The target was nitrile hydratase subunit beta from Paenibacillus.

Target sequence: MNRIHSHLDEINMIGKLADLKESHYHQSLILSSLIQVLIDKGIITAQELQQKSKELDAALTPNPAHPIS

Starting binder sequence: DSEKEIIKIIIESIYENLKVLLEVLKKSEHPDAPEVIEQFKAVLELIEKILSADDDAITESALEEILDGIRDIIRNLS

This is the structural model for those sequences.
């Protein structure tokens, strides 16, 4: 008897997840556009961004002994 | 509320990405860089205000306001 209510809850959740995925994709597209314009104008370079990203990746591995798991 | 948590994660991701870009911008000798830096600071201040407020400020409307700020930066550059 409650299968219809379960399906409505599932459809509602899928709809909310799709809306959030679209928002996340949209913000990624906007950020990529900003970066591309800055590079195209010569204000920053892709190399500077890659170097900074490498520095951040090194900083995000602060424990060389690896956390368990 | 899981929707609010997802929106917060998105806003924090934007915040971190803009901070990284600002650090790179600050090293730029391009004559337009100072104006772009000020525009970045304005968006970052908006984000900091939203993130430091009560959880009720974490809304889709707040996220859209942040994205509009970024679109304005792109428009000014174009």
């Amino acid at each position: 008897m409650n299968r219809i209510h379960s399906h409505l809850d599932e459809i509602n959740m899928i709809g909310k997840l799709a809306d959030l995925k679209e928002s996340h994709y949209h913000q990624s597209l906007i950020l990529s556009s900003l970066i591309q314009v800055l590079i195209d104008k010569g204000i920053i370079t892709a190399q500077e961004l890659q170097q900074k990203s490498k520095e951040l990746d090194a900083a995000l591995t602060p424990n060389p002994a690896h956390p368990i798991s | 509320d899981s929707e609010k948590e997802i929106i917060k994660i998105i806003i924090e991701s934007i915040y971190e990405n803009l901070k990284v870009l600002l650090e790179v911008l600050k090293k730029s000798e391009h004559p337009d860089a100072p104006e772009v830096i000020e525009q970045f600071k304005a968006v970052l201040e908006l984000i900091e205000k939203i993130l430091s407020a009560d959880d009720d400020a974490i809304t889709e409307s707040a996220l859209e306001e942040i994205l509009d700020g970024i679109r304005d930066i792109i428009r000014n550059l174009s």

All structures and binding effects here were computed, and none was tested experimentally.

## Candidate 1: I6K and V20I

In binder helix 1, I6 rested against target L20, and V20 against target K52 and L56. The pair was flagged as making no predicted difference to affinity, so the start remained the working design. K6 had no stable contact, and I20 only grazed K52 and L56. The thinner contacts did not explain the tie.

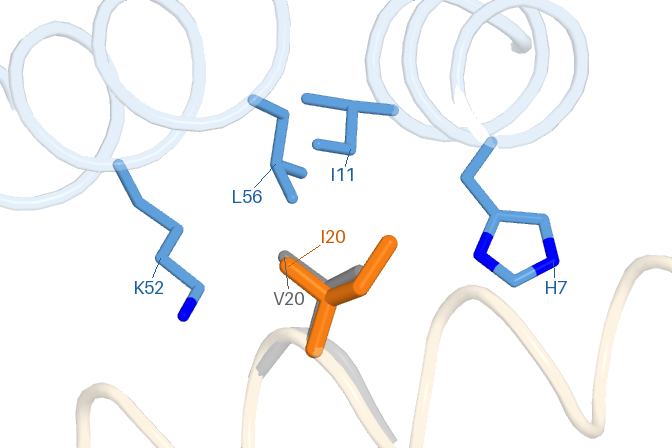
V20I near target H7, I11, K52 and L56, with the old binder overlaid on the new pose (old side chain gray, new orange, target residues blue). Here and below, any dashes link polar atoms that lie close in one sampled model; only those that persist from model to model count as bonds in the text.

## Candidate 2: D32E and A33R

D32 and A33, in binder helix 2, both brushed target I43. Predicted binding weakened relative to the working design, and the edits were dropped. Neither new residue held a contact. Longer charged side chains may have fitted poorly here, though neither edit was tried alone.

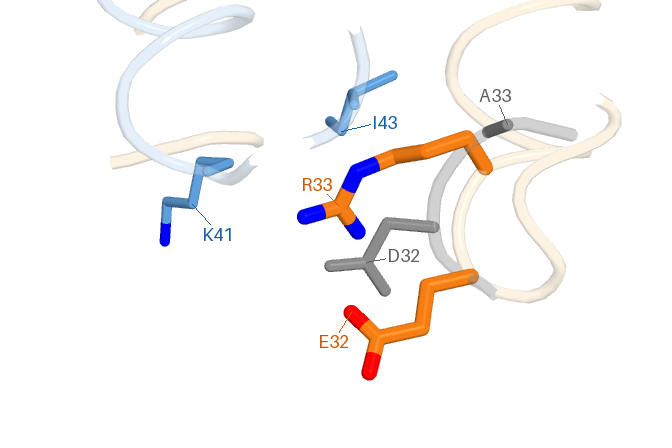
D32E and A33R beside target K41 and I43.

## Candidate 3: L21I and F40L

Binder L21 in helix 1 touched target I35 and L49, while F40 in helix 2 covered target L34 and L38. This form was predicted to perform on a par with the working design and was not kept. I21 retained only I35, and L40 lost steady contact. New packing of binder L18 on target L31 and binder L77 on target K41 may have compensated.

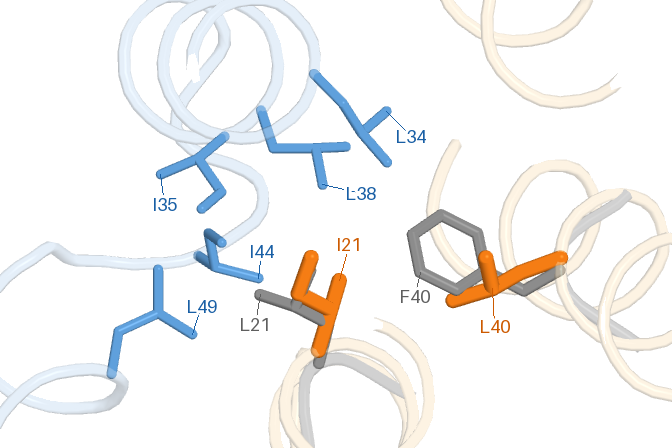
L21I and F40L with target L34, I35, L38, I44 and L49.

## Candidate 4: L63F and I73F

In binder helix 3, L63 had no regular partner and I73 met target L34. The prediction was reduced binding, so both edits were discarded. F63 found no partner and F73 stayed on L34. Binder L18 and L21 gained contacts, but binder F40 and I70 lost L34, and F40 also lost target L38. The added aromatic bulk may have displaced useful packing.

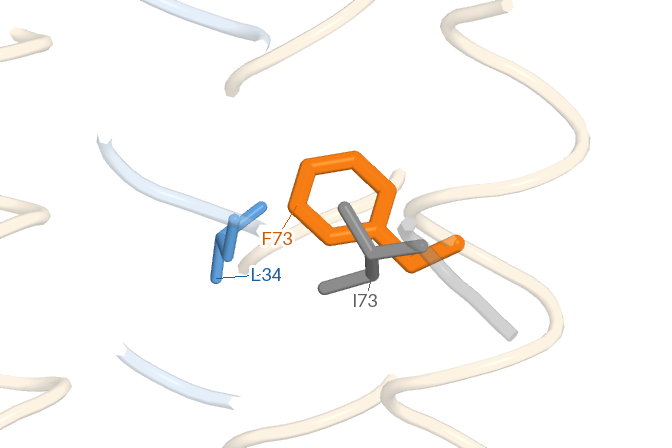
I73F beside target L34.

## Candidate 5: I10M and K27E

In binder helix 1, I10 lay against target H24 and Q27, while K27 had no lasting contact. The edits were predicted to stabilize the complex, and this became the working design. M10 kept both partners, reached target S23 and made a backbone hydrogen bond with target Q27. Binder E27 lightly touched target K52. Methionine's flexible reach or the newly complementary charge could have helped.

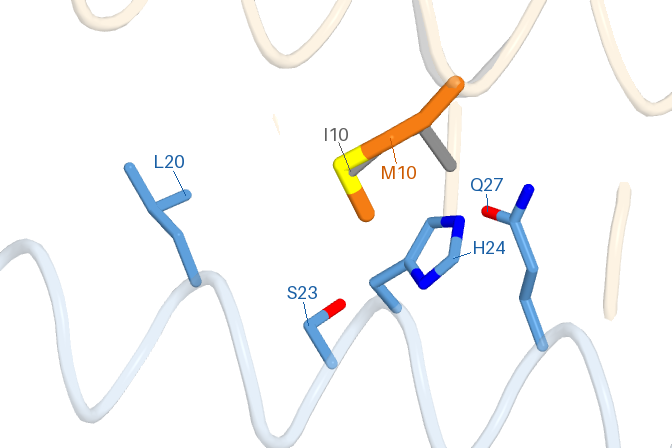
I10M with target L20, S23, H24 and Q27.

## Candidate 6: K8R, E16R, L21I and E23A

In binder helix 1, K8 and E16 had no stable partners, L21 met target I35 and L49, and E23 met target K52. The set was flagged for a predicted affinity gain and carried forward. The arginines stayed unengaged, while I21 and A23 kept the same partners. Elsewhere, binder E3 gained packing on target K16, and binder V20 on target S53. The helix may have settled differently, but no single edit could be credited.

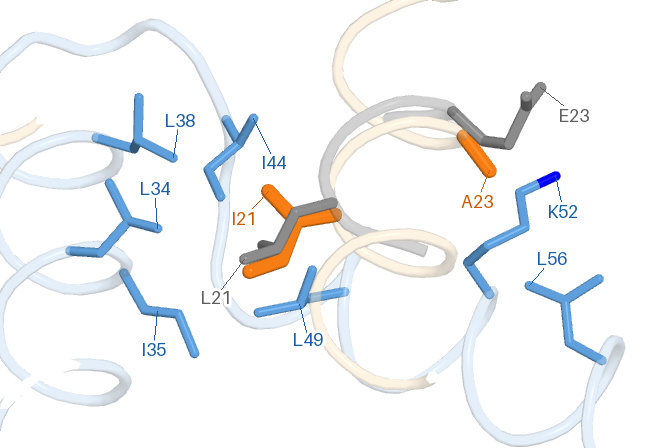
L21I and E23A with target L34, I35, L38, I44, L49, K52 and L56.

## Candidate 7: I9V and E12D

Neither I9 nor E12, in binder helix 1, consistently touched the target. Predicted binding was essentially unchanged, and the working design stood. The shorter replacements also stayed clear. Binder E3 lost its packing and salt bridge with target K16, and binder M10 lost target H24, suggesting that these contacts were dispensable.

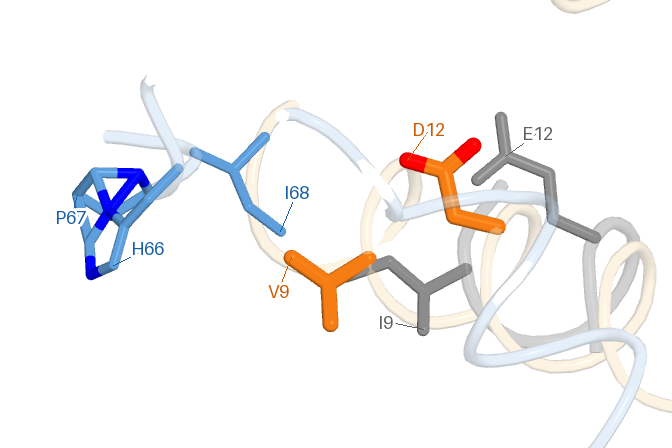
I9V and E12D with target H66, P67 and I68.

## Candidate 8: N17D and L77M

Binder N17 in helix 1 touched target L31. L77 in helix 3 sat against target V37 and L38, with a backbone hydrogen bond to target K41. In the model, this form bound about as well as the working design and was not adopted. D17 only skimmed L31, while M77 kept leucine's contacts and added packing on K41. The changes may have offset each other.

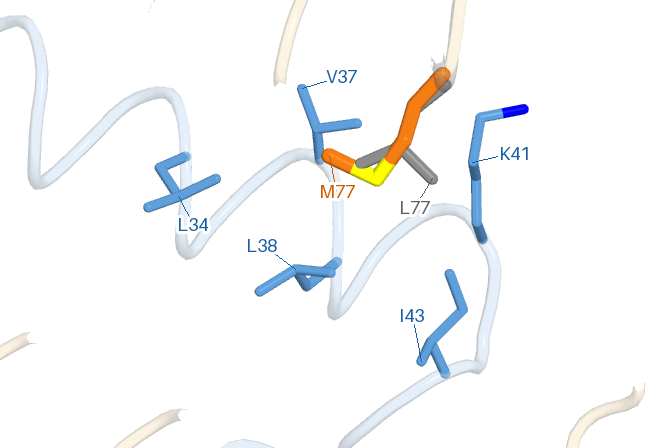
L77M with target L34, V37, L38, K41 and I43.

## Candidate 9: E12K and A33F

Binder E12 in helix 1 lacked a steady partner, and A33 in helix 2 grazed target I43. The prediction was a large loss of binding, and the candidate was rejected. K12 remained unengaged. F33 pressed against I43, but binder S28 lost its hydrogen bond to that residue's backbone, so the ring may have disturbed the neighboring loop. Binder E3 also lost target K16, and binder E27 came near the like-charged target E55.

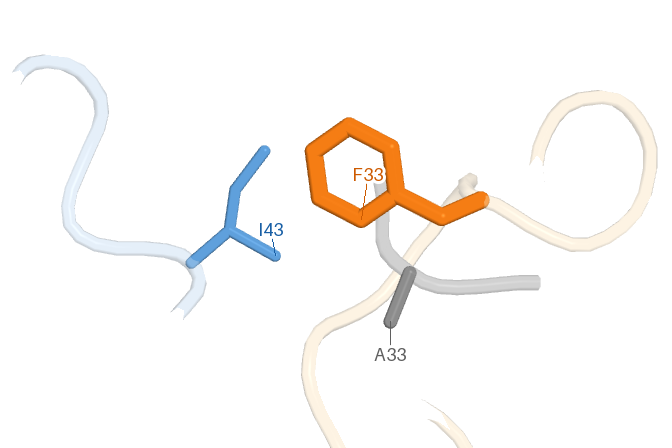
A33F beside target I43.

## Candidate 10: I9Y and H30M

Binder I9 in helix 1 had no stable contact. H30, in the following loop, lay against target I43 and hydrogen-bonded to the backbone of target K41. The edits destabilized the modelled complex and were dropped. Y9 just reached target H24, and M30 only brushed target K41, G42 and I43. Methionine's side chain cannot donate histidine's hydrogen bond, a plausible cause of the loss.

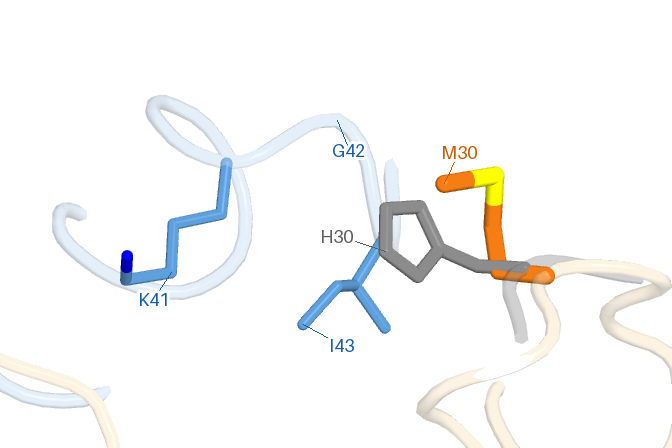
H30M with target K41, G42 and I43.

## Candidate 11: V20Q and F40A

Binder V20 in helix 1 touched target K52, S53 and L56, and F40 in helix 2 covered target L34 and L38. The pair was flagged for a predicted affinity loss and set aside. Q20 kept valine's partners and added a hydrogen bond to the backbone of target L49, while A40 fell out of contact. Removing the ring, or placing a polar group beside L56, may have outweighed that bond.

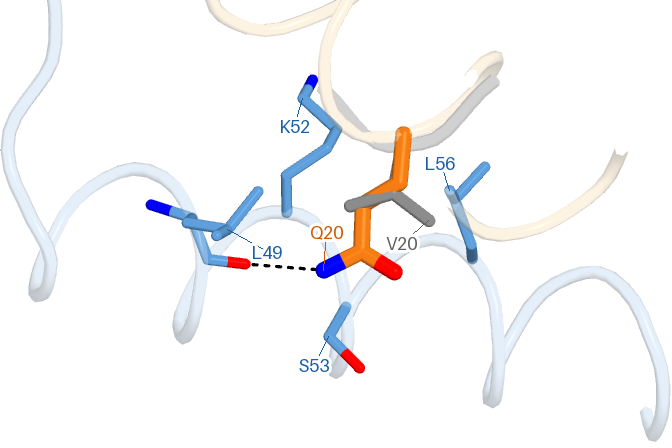
V20Q with target L49, K52, S53 and L56.

## Candidate 12: V20I and L63H

Binder V20 in helix 1 met target K52, S53 and L56, while L63 in helix 3 scarcely reached target S23 and Q27. Predicted binding improved, and this became the working design. I20 kept the same partners, and H63 settled against S23 and hydrogen-bonded to Q27. Binder L77 also gained packing on target K41. Histidine's fit to this polar patch seemed the likelier cause, since V20I brought no gain alongside I6K, but neither edit was isolated.

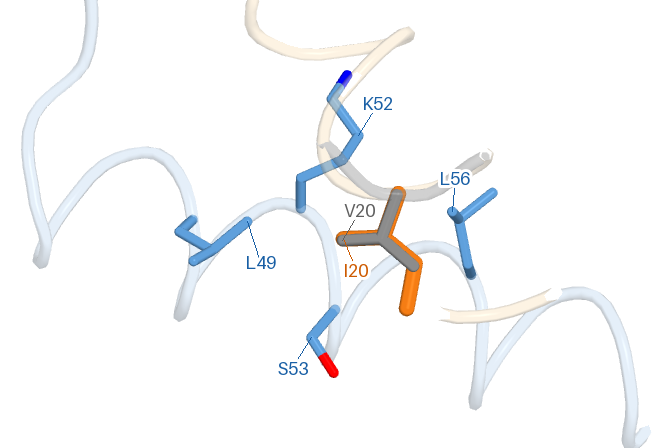
V20I with target L49, K52, S53 and L56.

## Candidate 13: K19R and D32E

Binder K19 in helix 1 had no regular partner, and D32 in helix 2 brushed target I43. This form was predicted to match the working design and was not kept. R19 stayed unengaged, while E32 formed a salt bridge with target K41. Such bridges often add little when exposed to water. The tie also pointed toward A33R as the likelier problem in candidate 2.

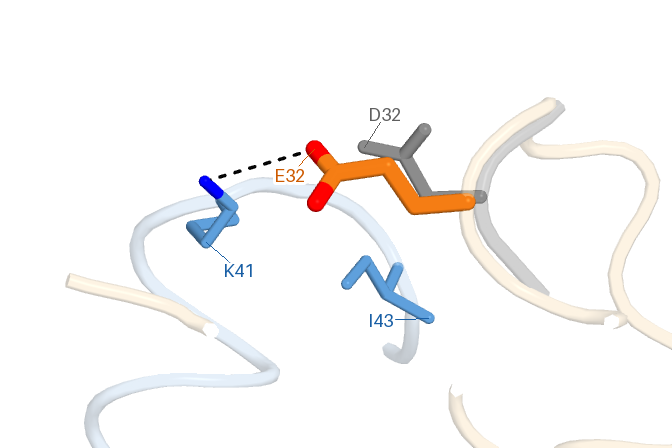
D32E beside target K41 and I43.

## Candidate 14: I14V and R71Q

Binder I14 in helix 1 lay against target Q27, and R71 in helix 3 against target I30. The prediction was no appreciable effect on binding, so the working design stayed. Both replacements kept their partners, suggesting that shorter side chains sufficed.

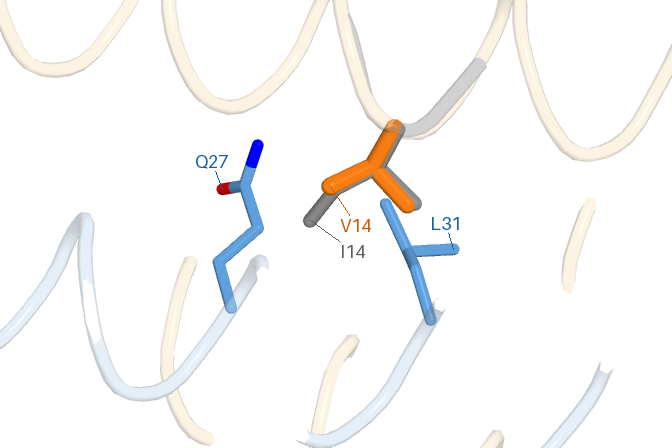
I14V with target Q27 and L31.

## Candidate 15: I14V and V24A

In binder helix 1, I14 touched target Q27, and V24 nestled among target I44, E48, L49 and K52. The edits left the complex's predicted stability about the same and were not adopted. V14 kept Q27, while A24 retained only I44 and E48. New packing of binder I21 on L49 and binder E27 on K52 may have made up the difference.

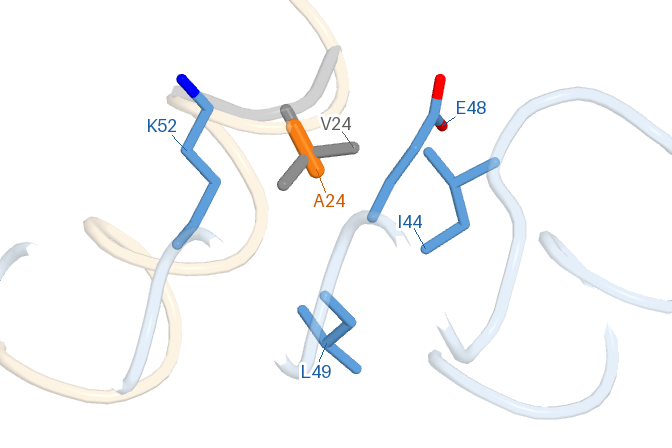
V24A with target I44, E48, L49 and K52.

## Candidate 16: D32S and R71E

Binder D32 in helix 2 grazed target I43, and R71 in helix 3 rested on target I30. The pair was flagged as neutral for predicted affinity and left out. Both contacts persisted, although binder L77 lost its packing on target K41. Position 71 probably met I30 through its side-chain carbons, which would explain its tolerance of different charges.

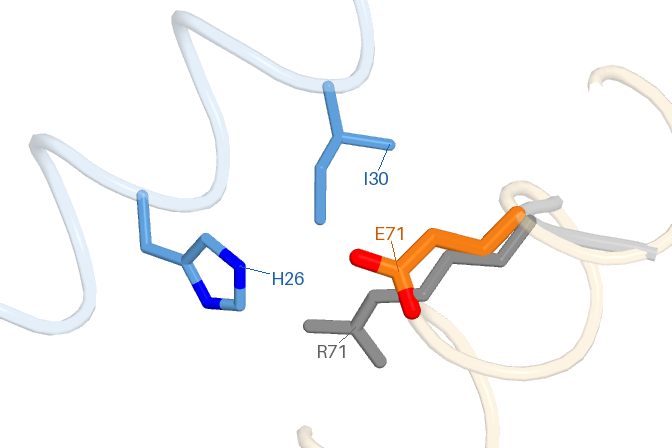
R71E beside target H26 and I30.

## The resulting design

Candidate 12 was the overall best, carrying K8R, I10M, E16R, V20I, L21I, E23A, K27E and L63H. It was predicted to bind far better than the start, with a confidently modelled interface.

Final sequence: DSEKEIIRIMIESIYRNLKIILAVLKESEHPDAPEVIEQFKAVLELIEKILSADDDAITESAHEEILDGIRDIIRNLS

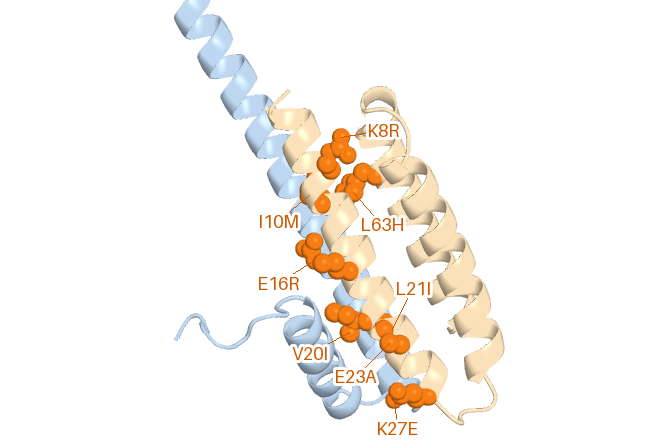
The final complex, with the target pale blue, the binder pale orange and side chains that differ from the start as orange spheres.

The predictions favored a broad hydrophobic face. Binder F40, L67, I70, I73, I74 and L77 covered target I30, L34, V37 and L38, while binder I20, I21, V24 and L25 covered target I35, I44, L49 and L56. At the polar patch around target S23 and Q27, the favored design placed a flexible methionine at binder position 10 and a hydrogen-bonding histidine at 63. It also paired binder E27 with target K52 in a salt bridge. Each of these three arrived with another edit, so their separate contributions remained uncertain.

The predictions also favored keeping binder position 33 small and preserving the hydrogen bonds from binder S28 and H30 to the target's backbone. Binder positions 14, 24, 32 and 71 tolerated the smaller side chains tried, and 40 tolerated leucine. The binder changes to avoid, each seen only in a paired edit, were bulky residues at 33, methionine at 30, phenylalanines at 63 and 73 together, and alanine at 40 with glutamine at 20.